Fitting a nanobody to an ACT domain-containing protein

How can a few loops hold on to a surface that mixes aromatic rings, charged side chains and the polar backbone of a beta strand? Each polar group they cover gives up water and needs something in return. This is the problem that our target, an ACT domain-containing protein, sets for a nanobody. All structures and binding outcomes here are computed, not measured.

The target sequence: MEKAAIETSVPDPVKQFSIFMENKVGRLSDICRLFDEHQIHILALTTLDTTDCAITRVVVDDPQQARELLWEHSIAFSESEILAVEISGEHDVHRVLASLLQTEINVHYIYAFVSRPHGKSALAMNIEDMELAVHILNTHSHRVLSQRDISR

The starting nanobody: EVQLVESGGGLVKPGGSLRLSCAASGFTISDYVMAWFRQAPGKEREFVSAILKGIMTPYARSVKGRFTISRDNAKNSLYLQMNSLRAEDTAVYYCAASKRPGKLDKPEYYDYWGQGTLVTVSS

Predicted starting complex, target first:
């Protein structure tokens, strides 16, 4: 492995919030409205319903304010770092995944950005061994995004 | 006086099961976010699972499908059923309580803690 890939991953990695809520009509809309009222833009979002709870995963442009807001409203959440990779068209999705598959890196889940940071689409990925994944993607000339790249 | 007392830890072989208990006193368990954390030697305390308002039960990815959190309001007790145990589940398991929902996966968001109970998974 290259020494740079071992020392640090992307500085300021993209933060994902996992929001835990009852699986009720309107709860997702309530979260979206709450963020919108405080000018926090949802850049990527996906929802997973389980028998235990509904989990909404979001990437936002102001994770500091989002954290404070969720706390103030007594909304249960957790945070994780996710891999955000820029894509330039439908063929890039395949190329990104092919690059990762060459190394047998496990991807737990993927979802698309709904906004276009810097005018381009992106994927959010929860992935095993983020440092190795970032190295591989950089080696194949894919652009990995930092939180600073997507925040206002 | 608020107290949380864990029990049920022990030595078990891989693939085995254990059930942890946490007896709470000094507060009503159903009014709180209740959680299990664990700490392996040389590592930071990590989130295992929580139970919110009796119906929402988030789990860490590493334990989902193998562990089940539950509570008994009449006994004011929290439980963790651990099945299909693996060597990496070896840790001291802690019961924790928070007055309100917030960031579930950080120990700093919890007001009360038990002393821990040791679980060792070994061949």
């Amino acid at each position: 492995m290259e020494k740079a890939a071992i020392e640090t991953s992307v500085p300021d990695p993209v933060k994902q919030f996992s929001i835990f809520m009852e699986n009720k009509v309107g709860r997702l809309s309530d979260i979206c409205r709450l963020f919108d009222e405080h000018q926090i833009h949802i850049l990527a979002l996906t929802t997973l319903d389980t028998t235990d709870c509904a989990i909404t995963r979001v990437v936002v442009d102001d994770p500091q304010q989002a954290r404070e807001l969720l706390w103030e409203h007594s909304i249960a959440f957790s945070e994780s770092e996710i891999l955000a990779v820029e894509i330039s068209g439908e063929h890039d999705v395949h190329r990104v995944l092919a690059s990762l598959l060459q190394t047998e890196i496990n991807v737990h889940y993927i979802y698309a950005f709904v906004s276009r940071p810097h005018g381009k689409s992106a994927l959010a990925m929860n992935i095993e061994d983020m440092e190795l994944a970032v190295h591989i993607l950089n080696t194949h000339s894919h652009r990995v995004l930092s939180q600073r790249d997507i925040s206002r | 006086e608020v107290q949380l007392v864990e029990s049920g830890g022990g030595l078990v072989k891989p693939g085995g099961s254990l059930r942890l208990s946490c007896a709470a006193s000094g507060f009503t368990i159903s009014d709180y976010v209740m959680a299990w954390f664990r700490q392996a030697p040389g590592k930071e305390r990590e989130f295992v699972s929580a139970i919110l308002k009796g119906i929402m039960t988030p789990y860490a990815r590493s334990v989902k499908g193998r562990f089940t959190i539950s509570r008994d309001n009449a006994k004011n007790s929290l439980y963790l059923q651990m099945n299909s145990l693996r060597a990496e589940d070896t840790a001291v398991y802690y019961c924790a309580a928070s007055k309100r929902p917030g960031k579930l996966d950080k120990p700093e968001y919890y007001d009360y803690w038990g002393q821990g109970t040791l679980v060792t998974v070994s061949s």

Numbering runs sequentially along each chain, without an antibody scheme. At the start, the binder's CDR2 loop lies against the target around Phe20 and Glu22, while CDR3 reaches from the target's helical Trp71 to the strand carrying Phe77. Each mutant is ranked against the parent sequence, meaning the best design so far.

What does changing the binder's Asp105 to Phe do to affinity? Prediction: it reduces it sharply. In the parent, this CDR3 aspartate rests against target Ser78, whereas the mutant cannot be placed on the target with confidence. A large, nonpolar ring may be a poor neighbour for that small hydroxyl.

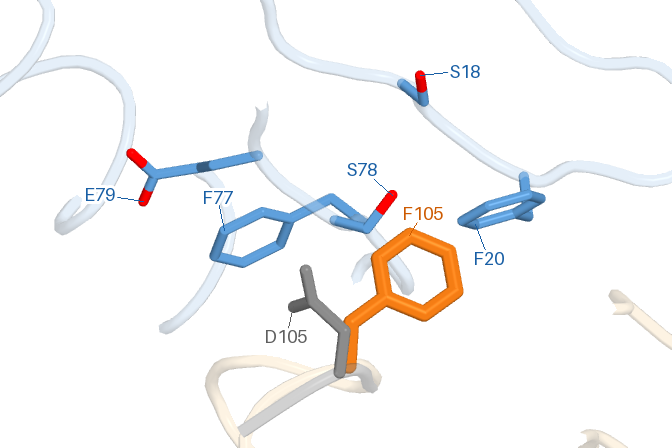
Binder Asp105 to Phe, overlaid on the parent's pose, with the old side chain gray, the new one orange and target residues, including Ser78, blue. Only one of the repeated predictions is pictured each time, with dashes for its possible hydrogen bonds; only those that persist from model to model count as bonds in the text.

Does Leu104 to Tyr give the binder better affinity than the parent sequence has? Prediction: no, far poorer. Leu104 touches target Phe20 and Ala76 while its backbone hydrogen-bonds to that of target Phe77. No reliable pose emerges with tyrosine, perhaps because the longer, polar-tipped ring cannot fit while the backbones stay paired.

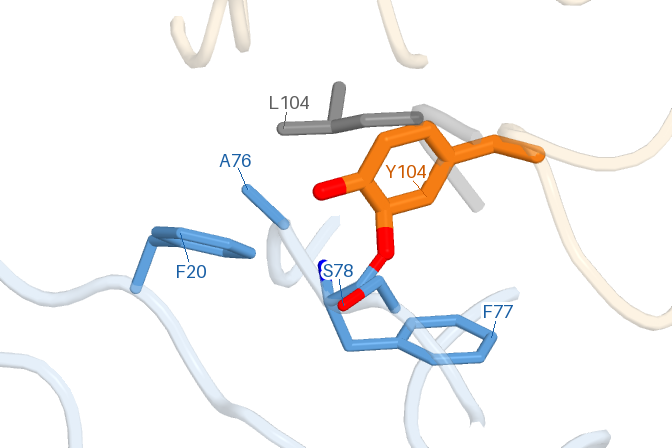
Binder Leu104 to Tyr beside target Phe20, Ala76 and Phe77.

Does Arg100 to Ile in CDR3 compromise binding? Prediction: yes, severely. Arginine lies against target Trp71, and isoleucine leaves the binder's placement uncertain. A flat, positive guanidinium group suits an electron-rich indole, and a short, branched hydrocarbon probably cannot stand in for it.

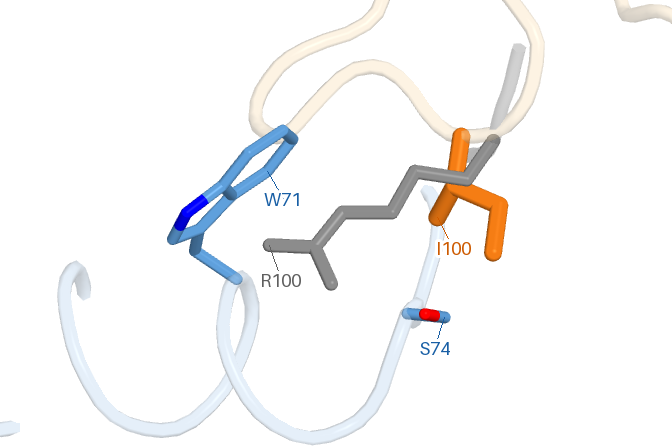
Binder Arg100 to Ile, overlaid on the parent's pose near target Trp71 and Ser74.

Is the binder's Arg100 to Glu mutant an improvement on the parent sequence? Prediction: no, a large step backward. The pose that brings arginine against target Trp71 has no dependable counterpart here. Glutamate is still polar, but its shorter reach and opposite charge may both count against it.

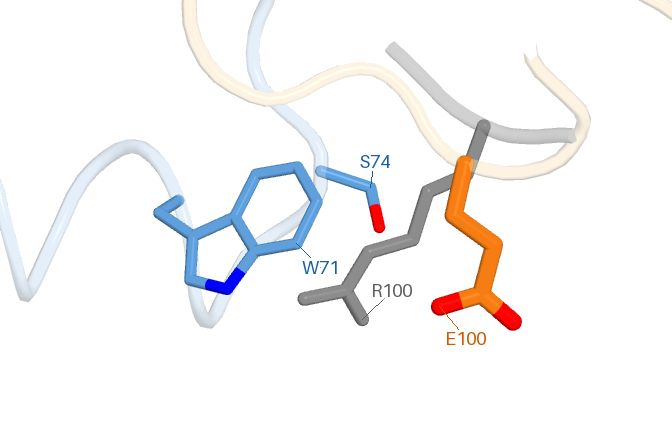
Binder Arg100 to Glu, set on the parent's pose beside target Trp71 and Ser74.

If the binder carried Arg100 to Ala, would binding get stronger? Prediction: no, it would weaken greatly. Alanine removes most of the side chain that meets target Trp71, and the modelled complex becomes doubtful. Since alanine is unlikely to clash, the simplest inference is that arginine supplies something useful.

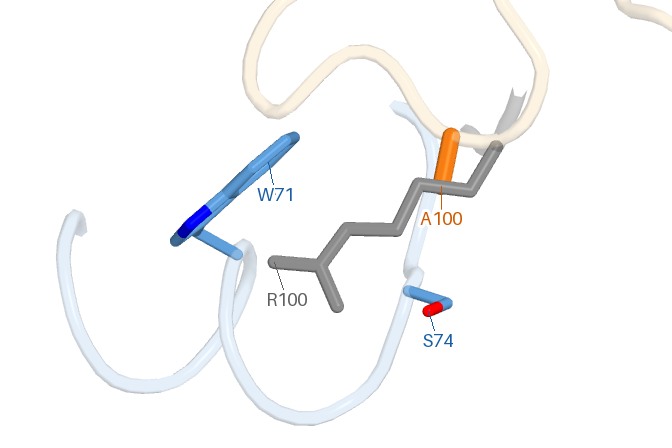
Binder Arg100 to Ala, superimposed on the parent's pose with target Trp71 and Ser74.

What does Ile55 to Phe in CDR2 do to affinity? Prediction: it lowers it greatly. The isoleucine only grazes target Asp52, yet phenylalanine yields no convincing pose. So faint a contact does not explain the loss, although the loop may lack room for a ring.

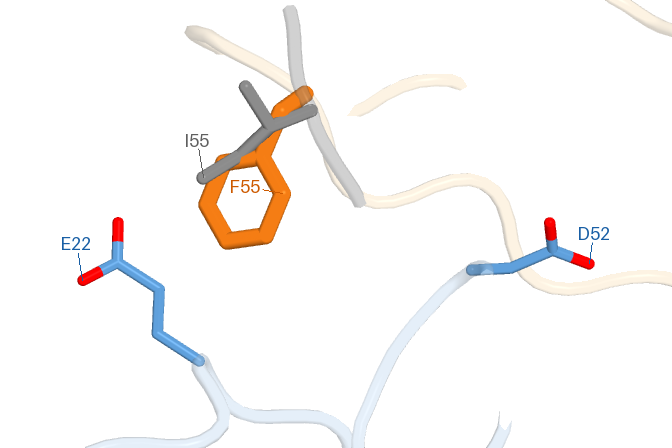
Binder Ile55 to Phe, overlaid on the parent's pose near target Glu22 and Asp52.

Does Gly102 to Glu give the binder better affinity than its parent? Prediction: no, much poorer. Gly102 hydrogen-bonds backbone to backbone with target Phe77, while the mutant finds no settled position. Such a close approach may leave little space for a side chain.

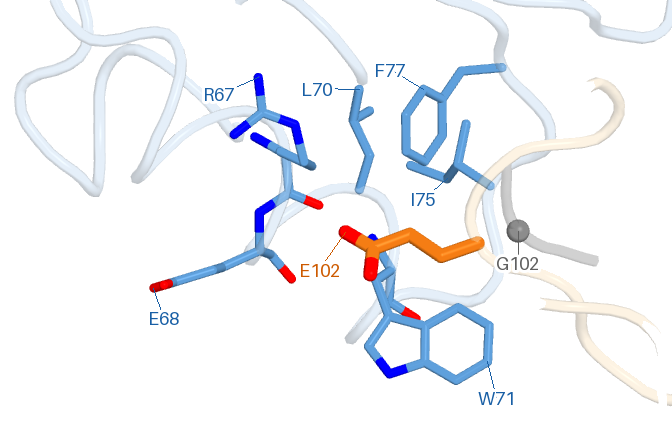
Binder Gly102 to Glu, set on the parent's pose among target residues including Trp71, Ile75 and Phe77.

Does Lys103 to Asp in CDR3 compromise binding? Prediction: no, it strengthens it, and this mutant becomes the parent sequence. Lysine touches target Phe77 and forms a salt bridge with target Glu79, but sits near the target's positive Arg67. Aspartate keeps the Phe77 contact, gives up the bridge and faces a like charge in Glu79.

Elsewhere, binder Asp105 trades simple contact with target Ser78 for a hydrogen bond, binder Ile55 settles against target Asp52, and binder Arg61 no longer lies close to target Arg57. These shifts, with a charge better suited to the neighbourhood of Arg67, may outweigh the lost bridge.

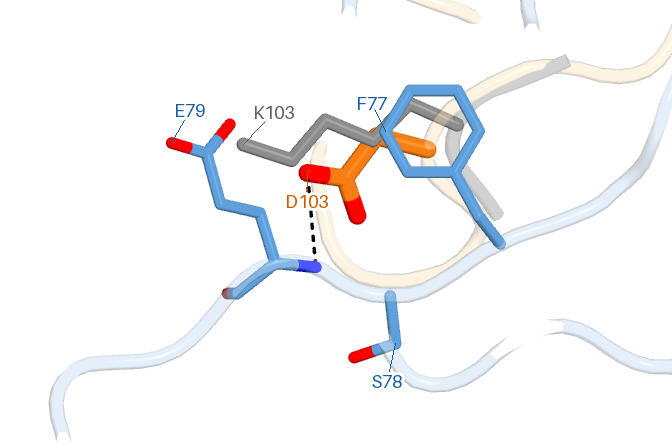
Binder Lys103 to Asp beside target Phe77, Ser78 and Glu79.

Is the binder's Ile55 to Gly mutant an improvement on this parent? Prediction: yes, a large one, and the edit is carried forward. Side-chain contact with target Asp52 gives way to a backbone hydrogen bond to target Glu22, which also gains a bond from binder Gly54 and contact with binder Leu52. Binder Met56 shifts from target Met21 to the target's own Ile55. Glycine's small size and flexibility plausibly let CDR2 curl its backbone around the glutamate.

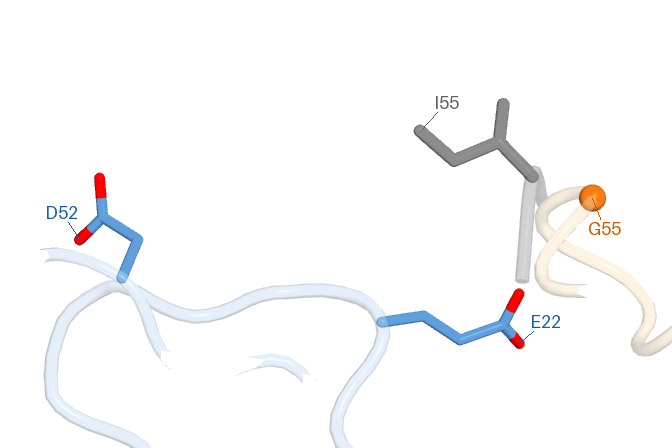
Binder Ile55 to Gly with target Glu22 and Asp52.

If the binder carried Arg100 to Met, would binding get stronger? Prediction: no, it would become far weaker. In this parent, arginine both lies against target Trp71 and hydrogen-bonds to its backbone. Methionine gives no trustworthy pose, suggesting that a long, flexible chain is insufficient without arginine's charge and hydrogen-bond donors.

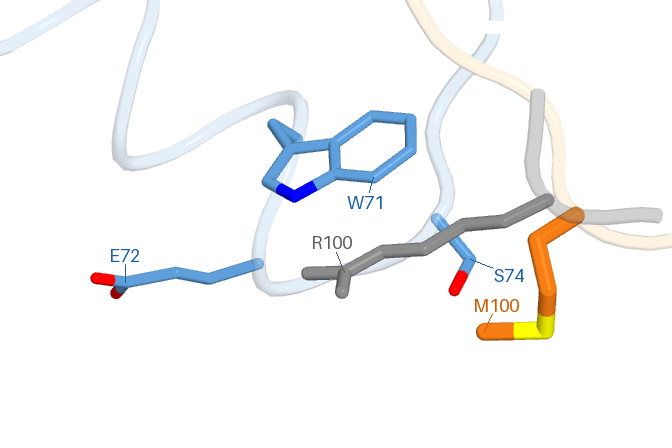
Binder Arg100 to Met near target Trp71, Glu72 and Ser74.

What does Asp103 to Thr in CDR3 do to affinity? Prediction: it reduces it steeply. Here aspartate touches target Phe77 and Ser78 and hydrogen-bonds to the backbone of target Glu79, despite their like charges. With threonine the docking is uncertain, possibly because a neutral hydroxyl cannot replace the carboxylate.

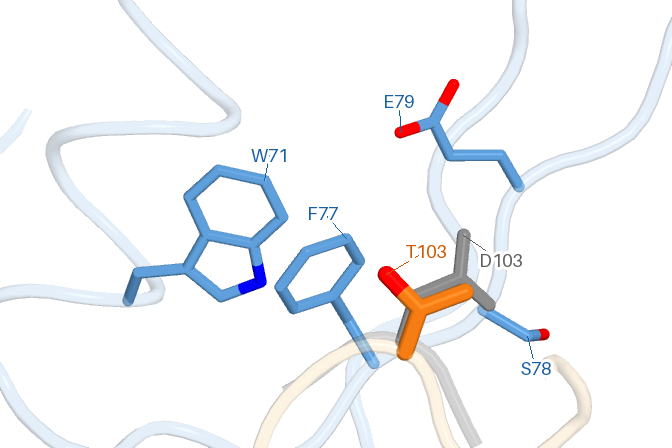
Binder Asp103 to Thr with target Trp71, Phe77, Ser78 and Glu79.

Does Pro58 to His give the binder better affinity than the parent sequence has? Prediction: yes, better affinity, so the edit joins the parent. Both residues meet target Phe20 from CDR2, and the contacts alone do not explain the gain. Histidine may pair better with the aromatic ring, or relieve proline's constraint on the backbone.

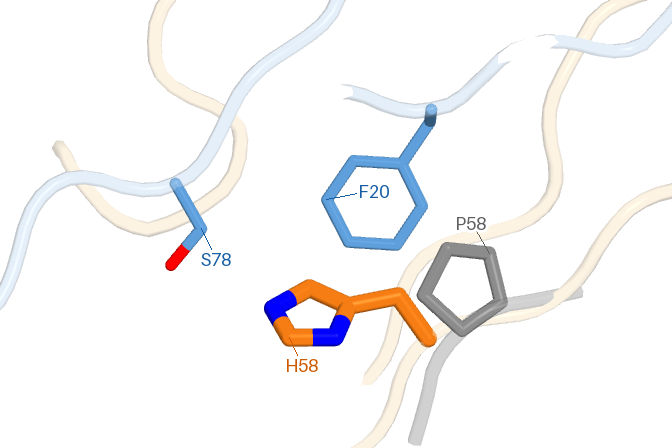
Binder Pro58 to His beside target Phe20 and Ser78.

Does Leu52 to Arg in CDR2 compromise binding? Prediction: yes, badly. Leucine nestles among target Phe20, Glu22 and Ala76, whereas arginine produces no credible arrangement. Burying a long, charged side chain here probably costs more than any attraction to Glu22 repays.

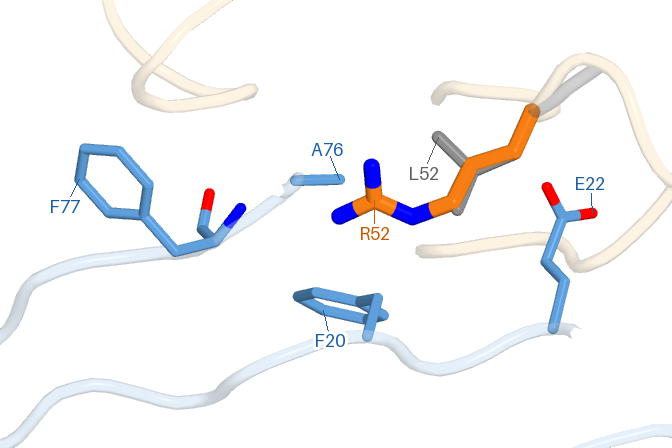
Binder Leu52 to Arg, overlaid on the parent's pose near target Phe20, Glu22 and Ala76.

Is the binder's Gly102 to Ile mutant an improvement on its parent? Prediction: no, a long step backward. The backbone bond to target Phe77 survives, and binder His58 gains contact with target Ser78. However, binder Leu52 leaves target Ala76, and binder Arg100 loses a hydrogen bond to the backbone of target Glu72. As with glutamate, added bulk may disturb the surrounding fit.

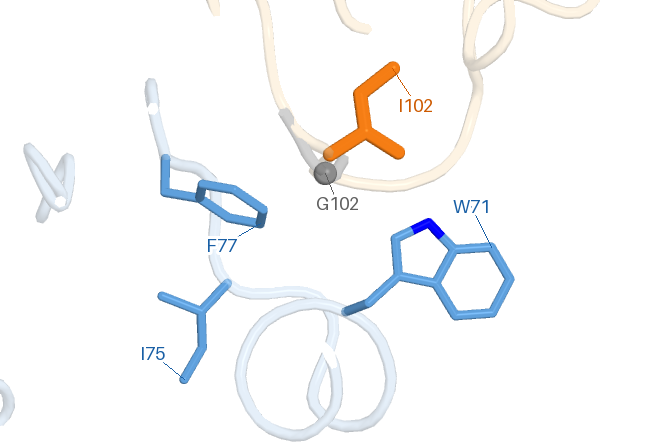
Binder Gly102 to Ile with target Trp71, Ile75 and Phe77.

If the binder carried Asp103 to Leu, would binding get stronger? Prediction: no, it would weaken greatly. Leucine keeps contact with target Phe77, adds target Ser78 and removes the like charge beside target Glu79, but binder Asp105 loses its hydrogen bond to Ser78. Taken with threonine, this suggests that aspartate supports the loop's polar interactions in a way these neutral residues cannot.

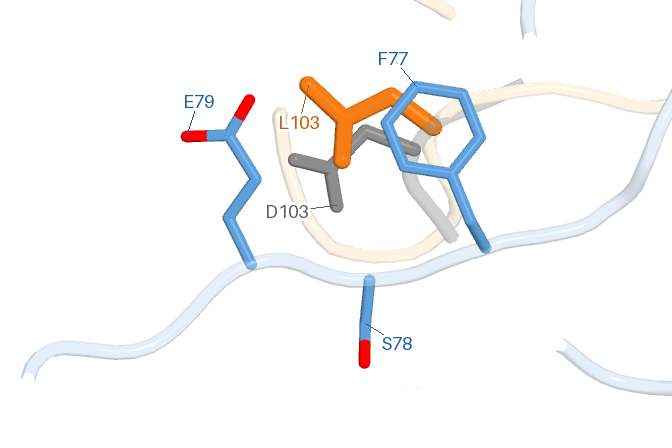
Binder Asp103 to Leu beside target Phe77, Ser78 and Glu79.

What does Met56 to Thr in CDR2 do to affinity? Prediction: it cuts it sharply. Methionine reaches across target Phe20, Glu22, Cys53 and Ile55, with its backbone bonded to Glu22. The mutant has no assured pose, and short, branched threonine presumably cannot fill the same space.

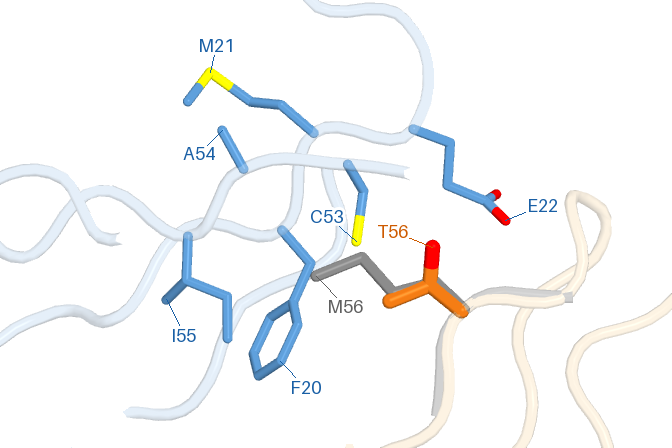
Binder Met56 to Thr, set on the parent's pose near target Phe20, Glu22, Cys53 and Ile55.

Does Lys106 to His give the binder better affinity than its parent? Prediction: no, about equal, and the parent sequence stays. This CDR3 lysine only brushes target Glu79, and histidine makes no lasting contact, so little appears to be at stake.

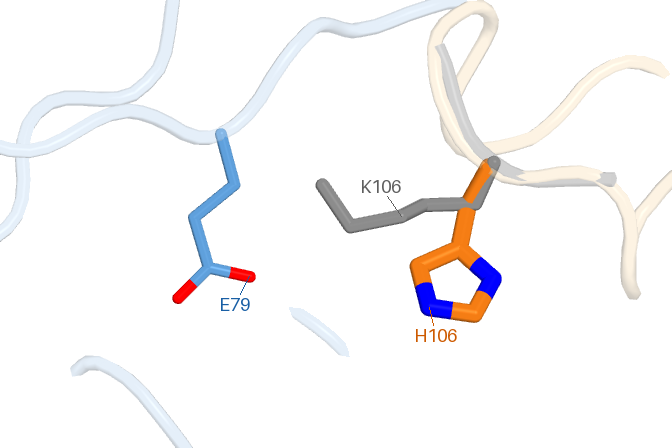
Binder Lys106 to His near target Glu79.

The best design in the series combines Lys103 to Asp, Ile55 to Gly and Pro58 to His. It is predicted to bind far better than the start, with a confidently modelled interface.

Its sequence: EVQLVESGGGLVKPGGSLRLSCAASGFTISDYVMAWFRQAPGKEREFVSAILKGGMTHYARSVKGRFTISRDNAKNSLYLQMNSLRAEDTAVYYCAASKRPGDLDKPEYYDYWGQGTLVTVSS

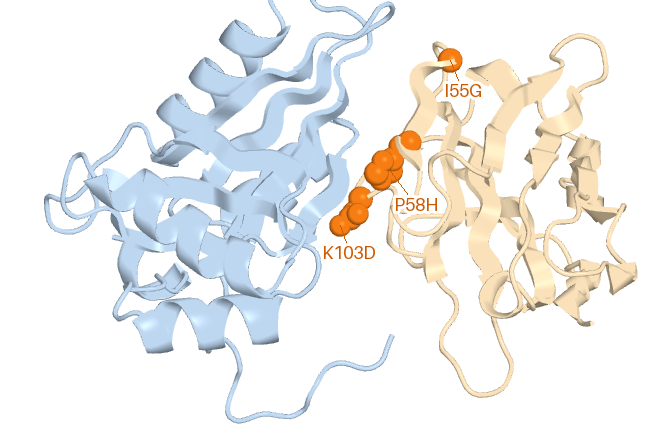
The final complex, with the target pale blue, the binder pale orange and side chains that differ from the start as orange spheres.

What, then, does this target want? In CDR3, the predictions favor backbone pairing with target Phe77 through a bare Gly102 and an aliphatic Leu104, with Arg100 against target Trp71 and bonded to the helix backbone. They prefer aspartate at binder positions 103 and 105, the latter hydrogen-bonding to target Ser78.

In CDR2, they favor nonpolar Leu52, long, flexible Met56 and aromatic His58 around target Phe20, with Gly55 offering its backbone to target Glu22. Binder Gly54, Arg61, Pro101 and Tyr109 also meet the target, but no mutant tests them.

The predictions disfavor bulk at binder positions 55 and 102, large rings at 104 and 105, a positive charge at 52, a shortened Met56, and every tested replacement for Arg100. They also favor judging a charge by its whole neighbourhood, since at position 103 the preferred residue is one that gives up a salt bridge.